Tuning a helical minibinder against an Oceanobacillus cyclo-ligase

The starting design was a 65-residue helical minibinder with no well-defined resting place on its target, 5-formyltetrahydrofolate cyclo-ligase from Oceanobacillus. The structures and binding effects described here are all model predictions, and experiments might show something different.

The target sequence, possibly one domain of the enzyme: MNKQILRKNMIQQLNELSQDRRKSIQSKQQHLLFHSHLWKNSLTIGITVSKGFEWDTKQIIQQGWKENKVIAVPKCNPIDKTMTYRQITSFEQLEVVYAGIEEPIMEHTSPLENELLGLCIVPGIVFDKNGYRIGFGGGYYDRILPSIQAPTLSICSEVQIISSIPKESHDLSVDYLLTETRIYGS

The starting binder: MSDEEIFRLLLRMIEALERRGETSTAREIFLAIENSGLPRSEKIELAKALIRVVQEIAREARAAQ

Predicted structure:
């Protein structure tokens, strides 16, 4: 099955979840994350600002600040397809860019080099048990993953995990998948 | 990152580690780097290396001082 069909079908499934089910899944995901070795032992976190059907990352960001973690979020340059993590200490340091995506305001934020991340939380739509994923189509994470030395983790629901992702030779896996029931990987 | 931003990041990470109640020598090493007579470029490389060590201490949980 091709990646575009898998992506579209999964987004439809996620949009069909009731608000109560979404809240229940997110609560379990966050409980597992905050009690995990990966989260507790990390001092710098790379994470996206979620929108729409995505699992809520703003609550995760807020918890990171409460724990005095350094939180960095991506700013993308669509012209050269680069992505830079920038440190934020408040959601007021974000601006809305294309497609309702929130990104850090350059003038109010400082960069964080990829090799200085302690945990990188990577977005995706469909996953397999080996940590391969179908993302949003821009390829940004496959370009930066080689420069990230930290553990990589994707937050998802069990329904987002399929038996095998159709993969291309340059697709890269994440180290861990965290769902409402468990953390996969090692 | 600028040189100042790297040192600021390192200090924030050391403070986060200390607020978890963990004992480490990371602050002593940070001060030794700052107070050294080393060229600034070498201080920066040591600071980056210490960031990675602090991350590893946090990852390994409760590492010795």
């Amino acid at each position: 099955m091709n990646k575009q069909i898998l992506r579209k079908n999964m987004i439809q499934q996620l949009n069909e979840l009731s608000q109560d089910r979404r809240k229940s899944i997110q609560s379990k995901q966050q409980h597992l994350l905050f009690h995990s070795h990966l989260w507790k032992n990390s001092l710098t976190i790379g994470i996206t600002v979620s929108k729409g059907f995505e699992w809520d990352t703003k609550q995760i960001i807020q918890q990171g600040w409460k724990e005095n973690k350094v939180i960095a979020v991506p700013k993308c340059n669509p012209i050269d397809k680069t992505m830079t993590y920038r440190q934020i200490t408040s959601f007021e340091q974000l601006e809305v860019v294309y497609a309702g995506i929130e990104e850090p305001i350059m003038e109010h934020t400082s960069p964080l080099e990829n090799e200085l991340l302690g945990l990188c939380i990577v977005p995706g739509i469909v996953f397999d048990k080996n940590g391969y994923r179908i993302g949003f189509g821009g390829g940004y994470y496959d370009r930066i993953l080689p420069s990230i030395q930290a553990p990589t983790l994707s937050i998802c629901s069990e329904v987002q995990i399929i038996s095998s992702i159709p993969k291309e030779s340059h697709d890269l896996s994440v180290d861990y998948l965290l769902t409402e029931t468990r953390i996969y990987g090692s | 990152m600028s040189d100042e931003e790297i040192f600021r990041l390192l200090l924030r990470m050391i403070e986060a580690l200390e607020r978890r109640g963990e004992t480490s020598t990371a602050r002593e090493i940070f001060l030794a780097i700052e107070n050294s007579g080393l060229p600034r470029s070498e201080k920066i490389e040591l600071a980056k290396a210490l960031i990675r060590v602090v991350q590893e201490i946090a990852r390994e949980a409760r590492a010795a001082q």

Each round mutated the running best and compared the result against it. The first round changed binder Leu9 to Phe, in the first helix. With the binder's placement uncertain, the leucine had no known partners. The calculation disfavored the mutation. The larger aromatic side chain left the placement just as uncertain, so no contact could explain the result.

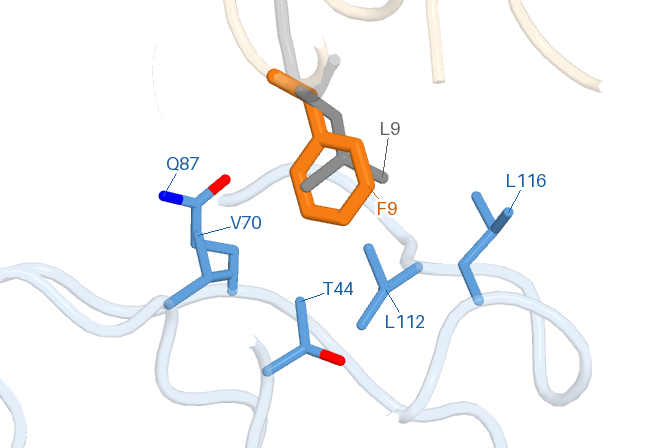
Leu9 to Phe, with the old side chain in gray, the new one in orange and target residues Thr44, Val70, Gln87, Leu112 and Leu116 in blue. Throughout, dashed lines are the polar contacts of just the one model drawn; the discussion ignores those that don't recur across predictions.

The next round changed Arg59 to Glu, reversing a charge in the binder's third helix, where no contacts could yet be assigned. This was disfavored by the calculation, and the binder still had no reliable position.

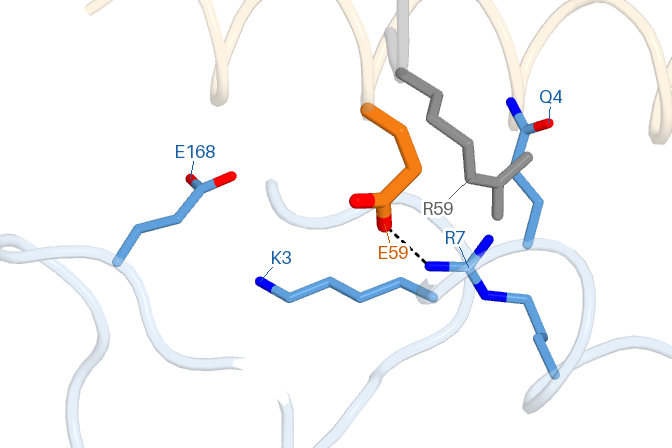
Arg59 to Glu, with the old binder laid onto the new pose and target Lys3, Gln4, Arg7 and Glu168 drawn.

Back in the first helix, Arg12 to Leu replaced a long, charged side chain, its partners unknown, with a shorter hydrophobic one. The calculation disfavored the swap, and no clear interface emerged.

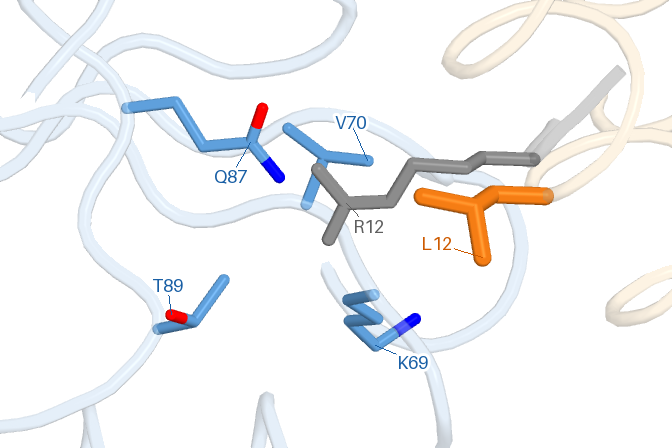
Arg12 to Leu, shown with target Lys69, Val70, Gln87 and Thr89.

Gln55 to Ala cut a polar side chain in the binder's third helix back to a methyl group. What the glutamine touched was unresolved. Alanine was disfavored, with the binding site still undefined.

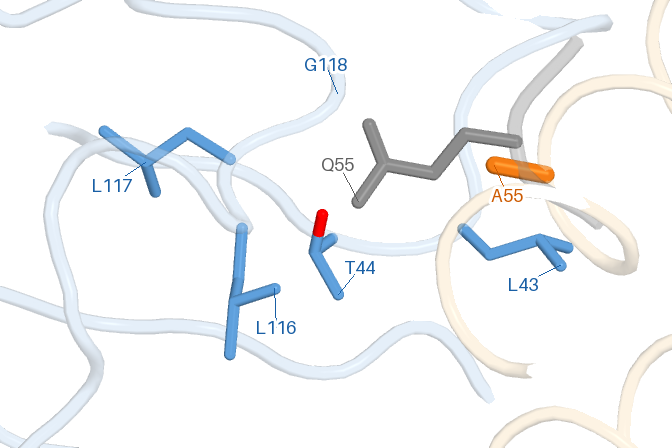
Gln55 to Ala, shown with target Leu43, Thr44, Leu116, Leu117 and Gly118.

Gln55 to Thr kept the ability to form hydrogen bonds, but on a short, branched side chain. The calculation disfavored this too. Threonine tends to suit helices less well than glutamine, though without a trustworthy pose that reason is only a guess.

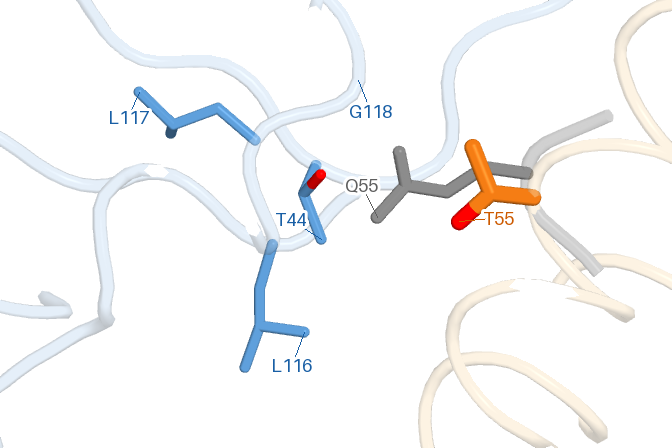
Gln55 to Thr, shown with target Thr44, Leu116, Leu117 and Gly118.

Gln55 to Glu preserved the side chain's shape while turning its amide into a negative carboxylate. It was disfavored, and the placement stayed unsettled. Glutamine had now outperformed a small residue, a short polar one and its own acidic counterpart.

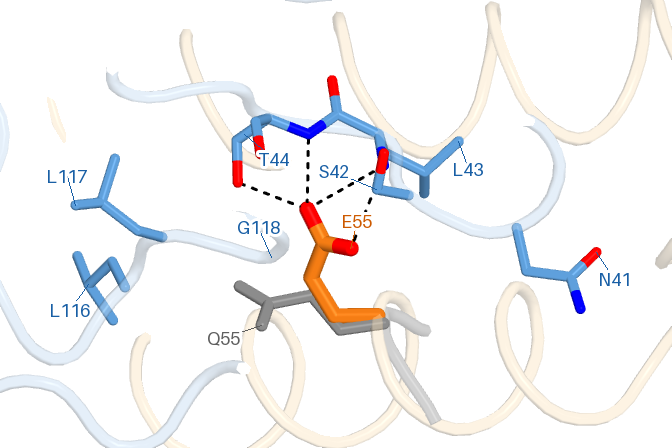
Gln55 to Glu, shown with target Asn41 to Thr44 and Leu116 to Gly118.

The following round changed binder Leu9 to Tyr, bringing a ring and a hydroxyl to a position whose contacts remained unknown. Like phenylalanine, tyrosine was disfavored by the calculation and yielded no dependable pose.

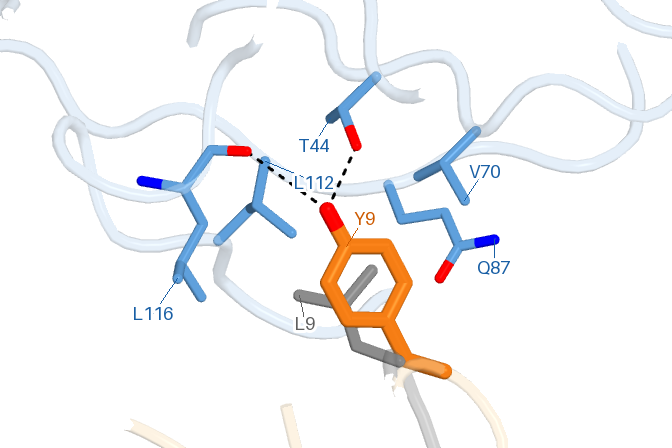
Leu9 to Tyr, shown with target Thr44, Val70, Gln87, Leu112 and Leu116.

Arg12 to Ala removed both the charge and the reach of that binder residue, still without an identified partner. The calculation disfavored it, and there was no credible interface to show why.

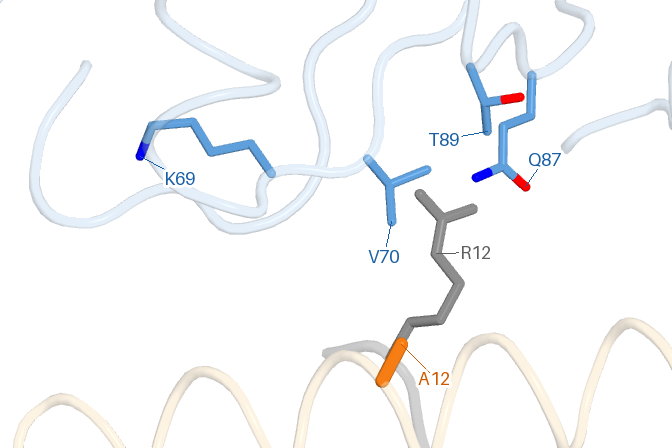
Arg12 to Ala, shown with target Lys69, Val70, Gln87 and Thr89.

Leu9 to Glu put a negative charge in place of the binder's hydrophobic leucine. The result was disfavored, and again the binder found no definite site. Neither added bulk nor an acid had improved on leucine.

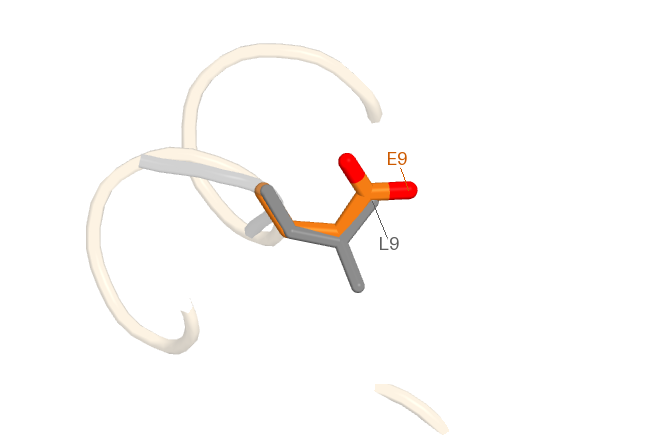
Leu9 to Glu, with the old binder laid onto the new pose and no target residue near enough to draw.

One round combined Leu17 to Arg with Arg19 to His, both in the binder's first helix and neither with established contacts. The pair was disfavored by the calculation. The placement remained doubtful, and the effects of the two mutations could not be separated.

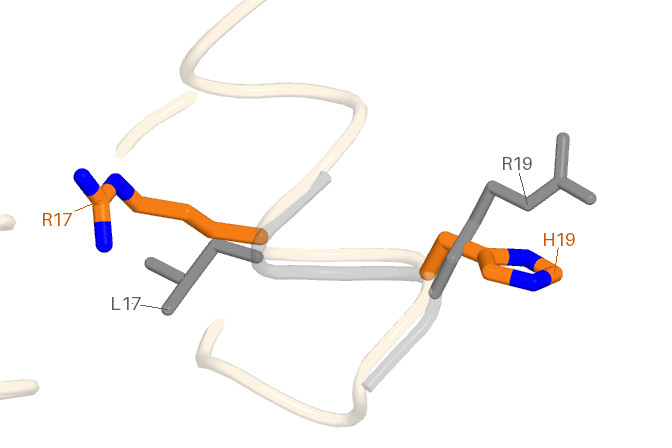
Leu17 to Arg and Arg19 to His, with the old binder laid onto the new pose and no target residue in range.

Ala61 to Gly removed a methyl group from the loop at the binder's C-terminal end, where the alanine had no assignable partner. The calculation favored the mutation, and this design became the running best. The binder now had an interface that could be described, yet Gly61 made no consistent contact with the target. Extra backbone freedom may have helped the nearby third helix settle, but the contacts do not explain the gain.

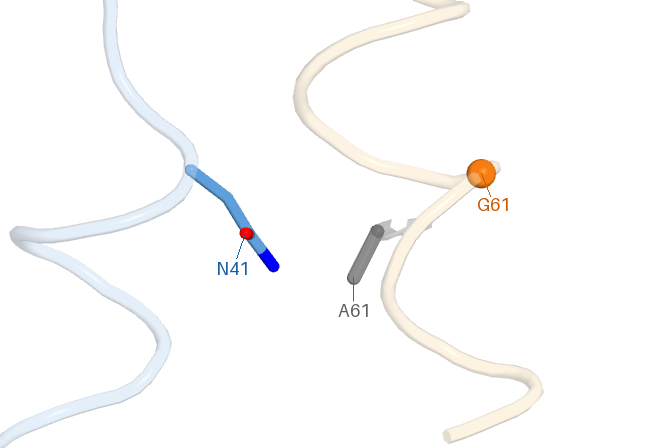
Ala61 to Gly, shown with target Asn41.

On that design, the next round changed Arg20 to His in the first helix. The arginine had been hydrogen bonded to the backbone of target Lys40. Histidine was disfavored, so Arg20 stayed. His20 had no lasting target contact, and the binder shifted. Its Glu5 came away from target Ser110, and its Leu9 moved from target Val70 to Thr44. New hydrogen bonds joined the backbones of binder Met1 and target Pro111, and linked binder Arg12 to the backbone of target Asn68. Histidine was probably too short to replace the arginine's bond, and the rearrangement apparently did not compensate.

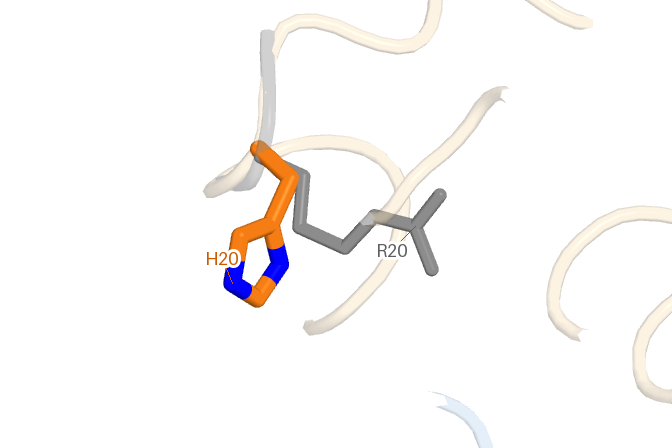
Arg20 to His, with the old binder laid onto the new pose and no target residue close enough to show.

Asp3 to Leu and Ile6 to Thr came together, near the start of the binder's first helix. Neither original residue touched the target consistently. The calculation strongly favored the pair, and both joined Gly61 in the running best.

The new side chains also made no stable target contact, but the interface changed elsewhere. Binder Gln55 traded its hydrogen bonds to the backbone of target Leu116 and Leu117 for bonds to the backbone of Asn41 and Leu43, and came to rest against Gly118. Binder Glu5 lost its hydrogen bond to target Ser110. The effect was presumably indirect, perhaps through how the binder's helices sat together, and neither mutation can be credited alone.

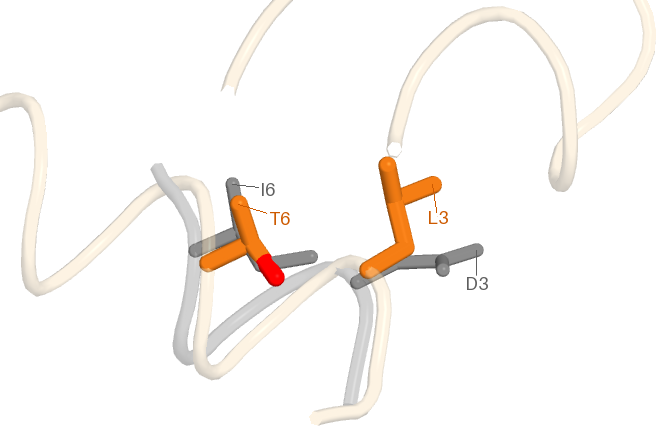
Asp3 to Leu and Ile6 to Thr, with no target residue near enough to draw.

Ala16 to Gln lengthened a side chain in the binder's first helix that had only grazed target Leu43 and Asn68. This was favored by the calculation and carried forward. Gln16 packed against both of those loop residues and hydrogen bonded to the backbone of each, while binder Arg12 gave up a hydrogen bond to target Gln87. Loops often leave backbone groups available for bonding, and glutamine likely helped by reaching them with an amide that can both donate and accept.

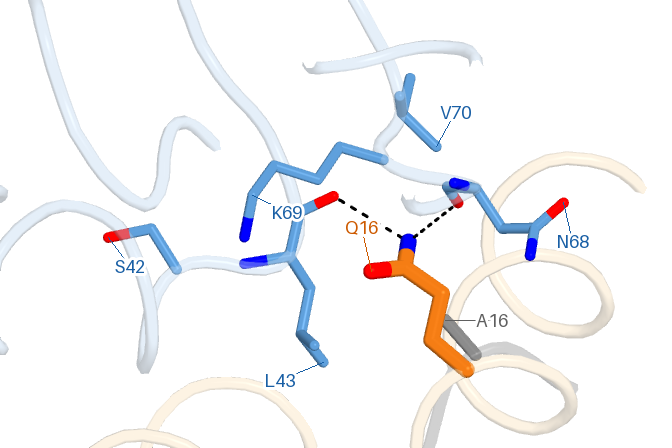
Ala16 to Gln, shown with target Ser42, Leu43, Asn68, Lys69 and Val70.

Ala26 to Ser added a hydroxyl in the binder's second helix, at a position with no persistent target contact. The calculation strongly disfavored it, and the alanine was kept. Ser26 lay against target Leu43, but the binder as a whole had adopted a different pose. Serine is a poorer helix former and may have disturbed the binder's own packing, so the new contact probably came at the expense of a better arrangement.

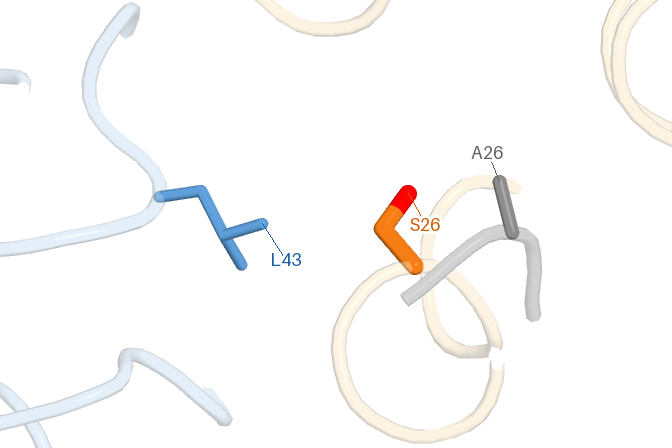
Ala26 to Ser, with the old binder laid onto the new pose and target Leu43 drawn.

The best design overall was the one from the Ala16 to Gln round, which also carried Asp3 to Leu, Ile6 to Thr and Ala61 to Gly. The calculation strongly favored it over the start and placed it confidently on the target.

The final binder: MSLEETFRLLLRMIEQLERRGETSTAREIFLAIENSGLPRSEKIELAKALIRVVQEIAREGRAAQ

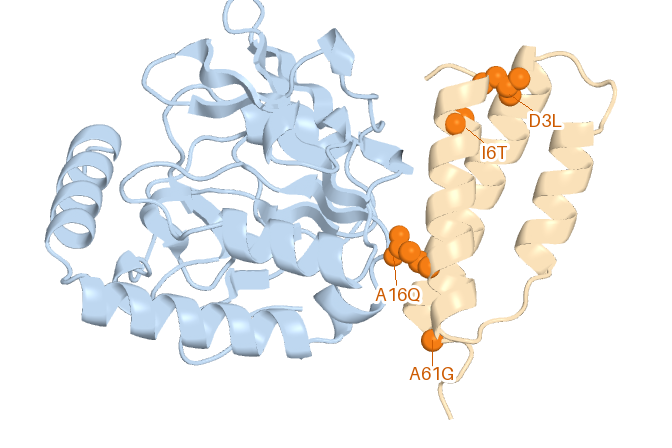
The whole final complex, with the target in pale blue, the binder in pale orange and the side chains that differ from the start as orange spheres.

For this target, the predictions favored a binder that used its first and third helices to combine hydrophobic packing with hydrogen bonds to the target's backbone. Target Leu43 was the hub, surrounded by binder Met13, Gln16, Leu17, Gln55 and Ala58. Aliphatic side chains covered the neighboring hydrophobic residues, with binder Leu9 on target Val70 and Leu112, and binder Ile51 on target Leu116.

Long polar side chains supplied the backbone bonds: binder Gln16 to target Leu43 and Asn68, Gln55 to Asn41 and Leu43, and Arg59 to Gly118. Around the edges, binder Lys48 formed a salt bridge with target Glu113, binder Met1 and Glu5 lay against target Pro111, and binder Arg12 and Arg19 rested on target Val70 and Asn68, respectively.

The predictions favored keeping binder Leu9 over an aromatic or acidic residue, Arg12 over leucine or alanine, Gln55 over alanine, threonine or glutamate, and Arg59 over glutamate. Those comparisons came before the pose was reliable, so their structural reasons remain tentative. The predictions also argued against histidine at binder position 20 and especially serine at 26, both of which moved the binder. Finally, they favored Gly61 and the Leu3 and Thr6 pair, a reminder that residues outside the interface can shape predicted binding.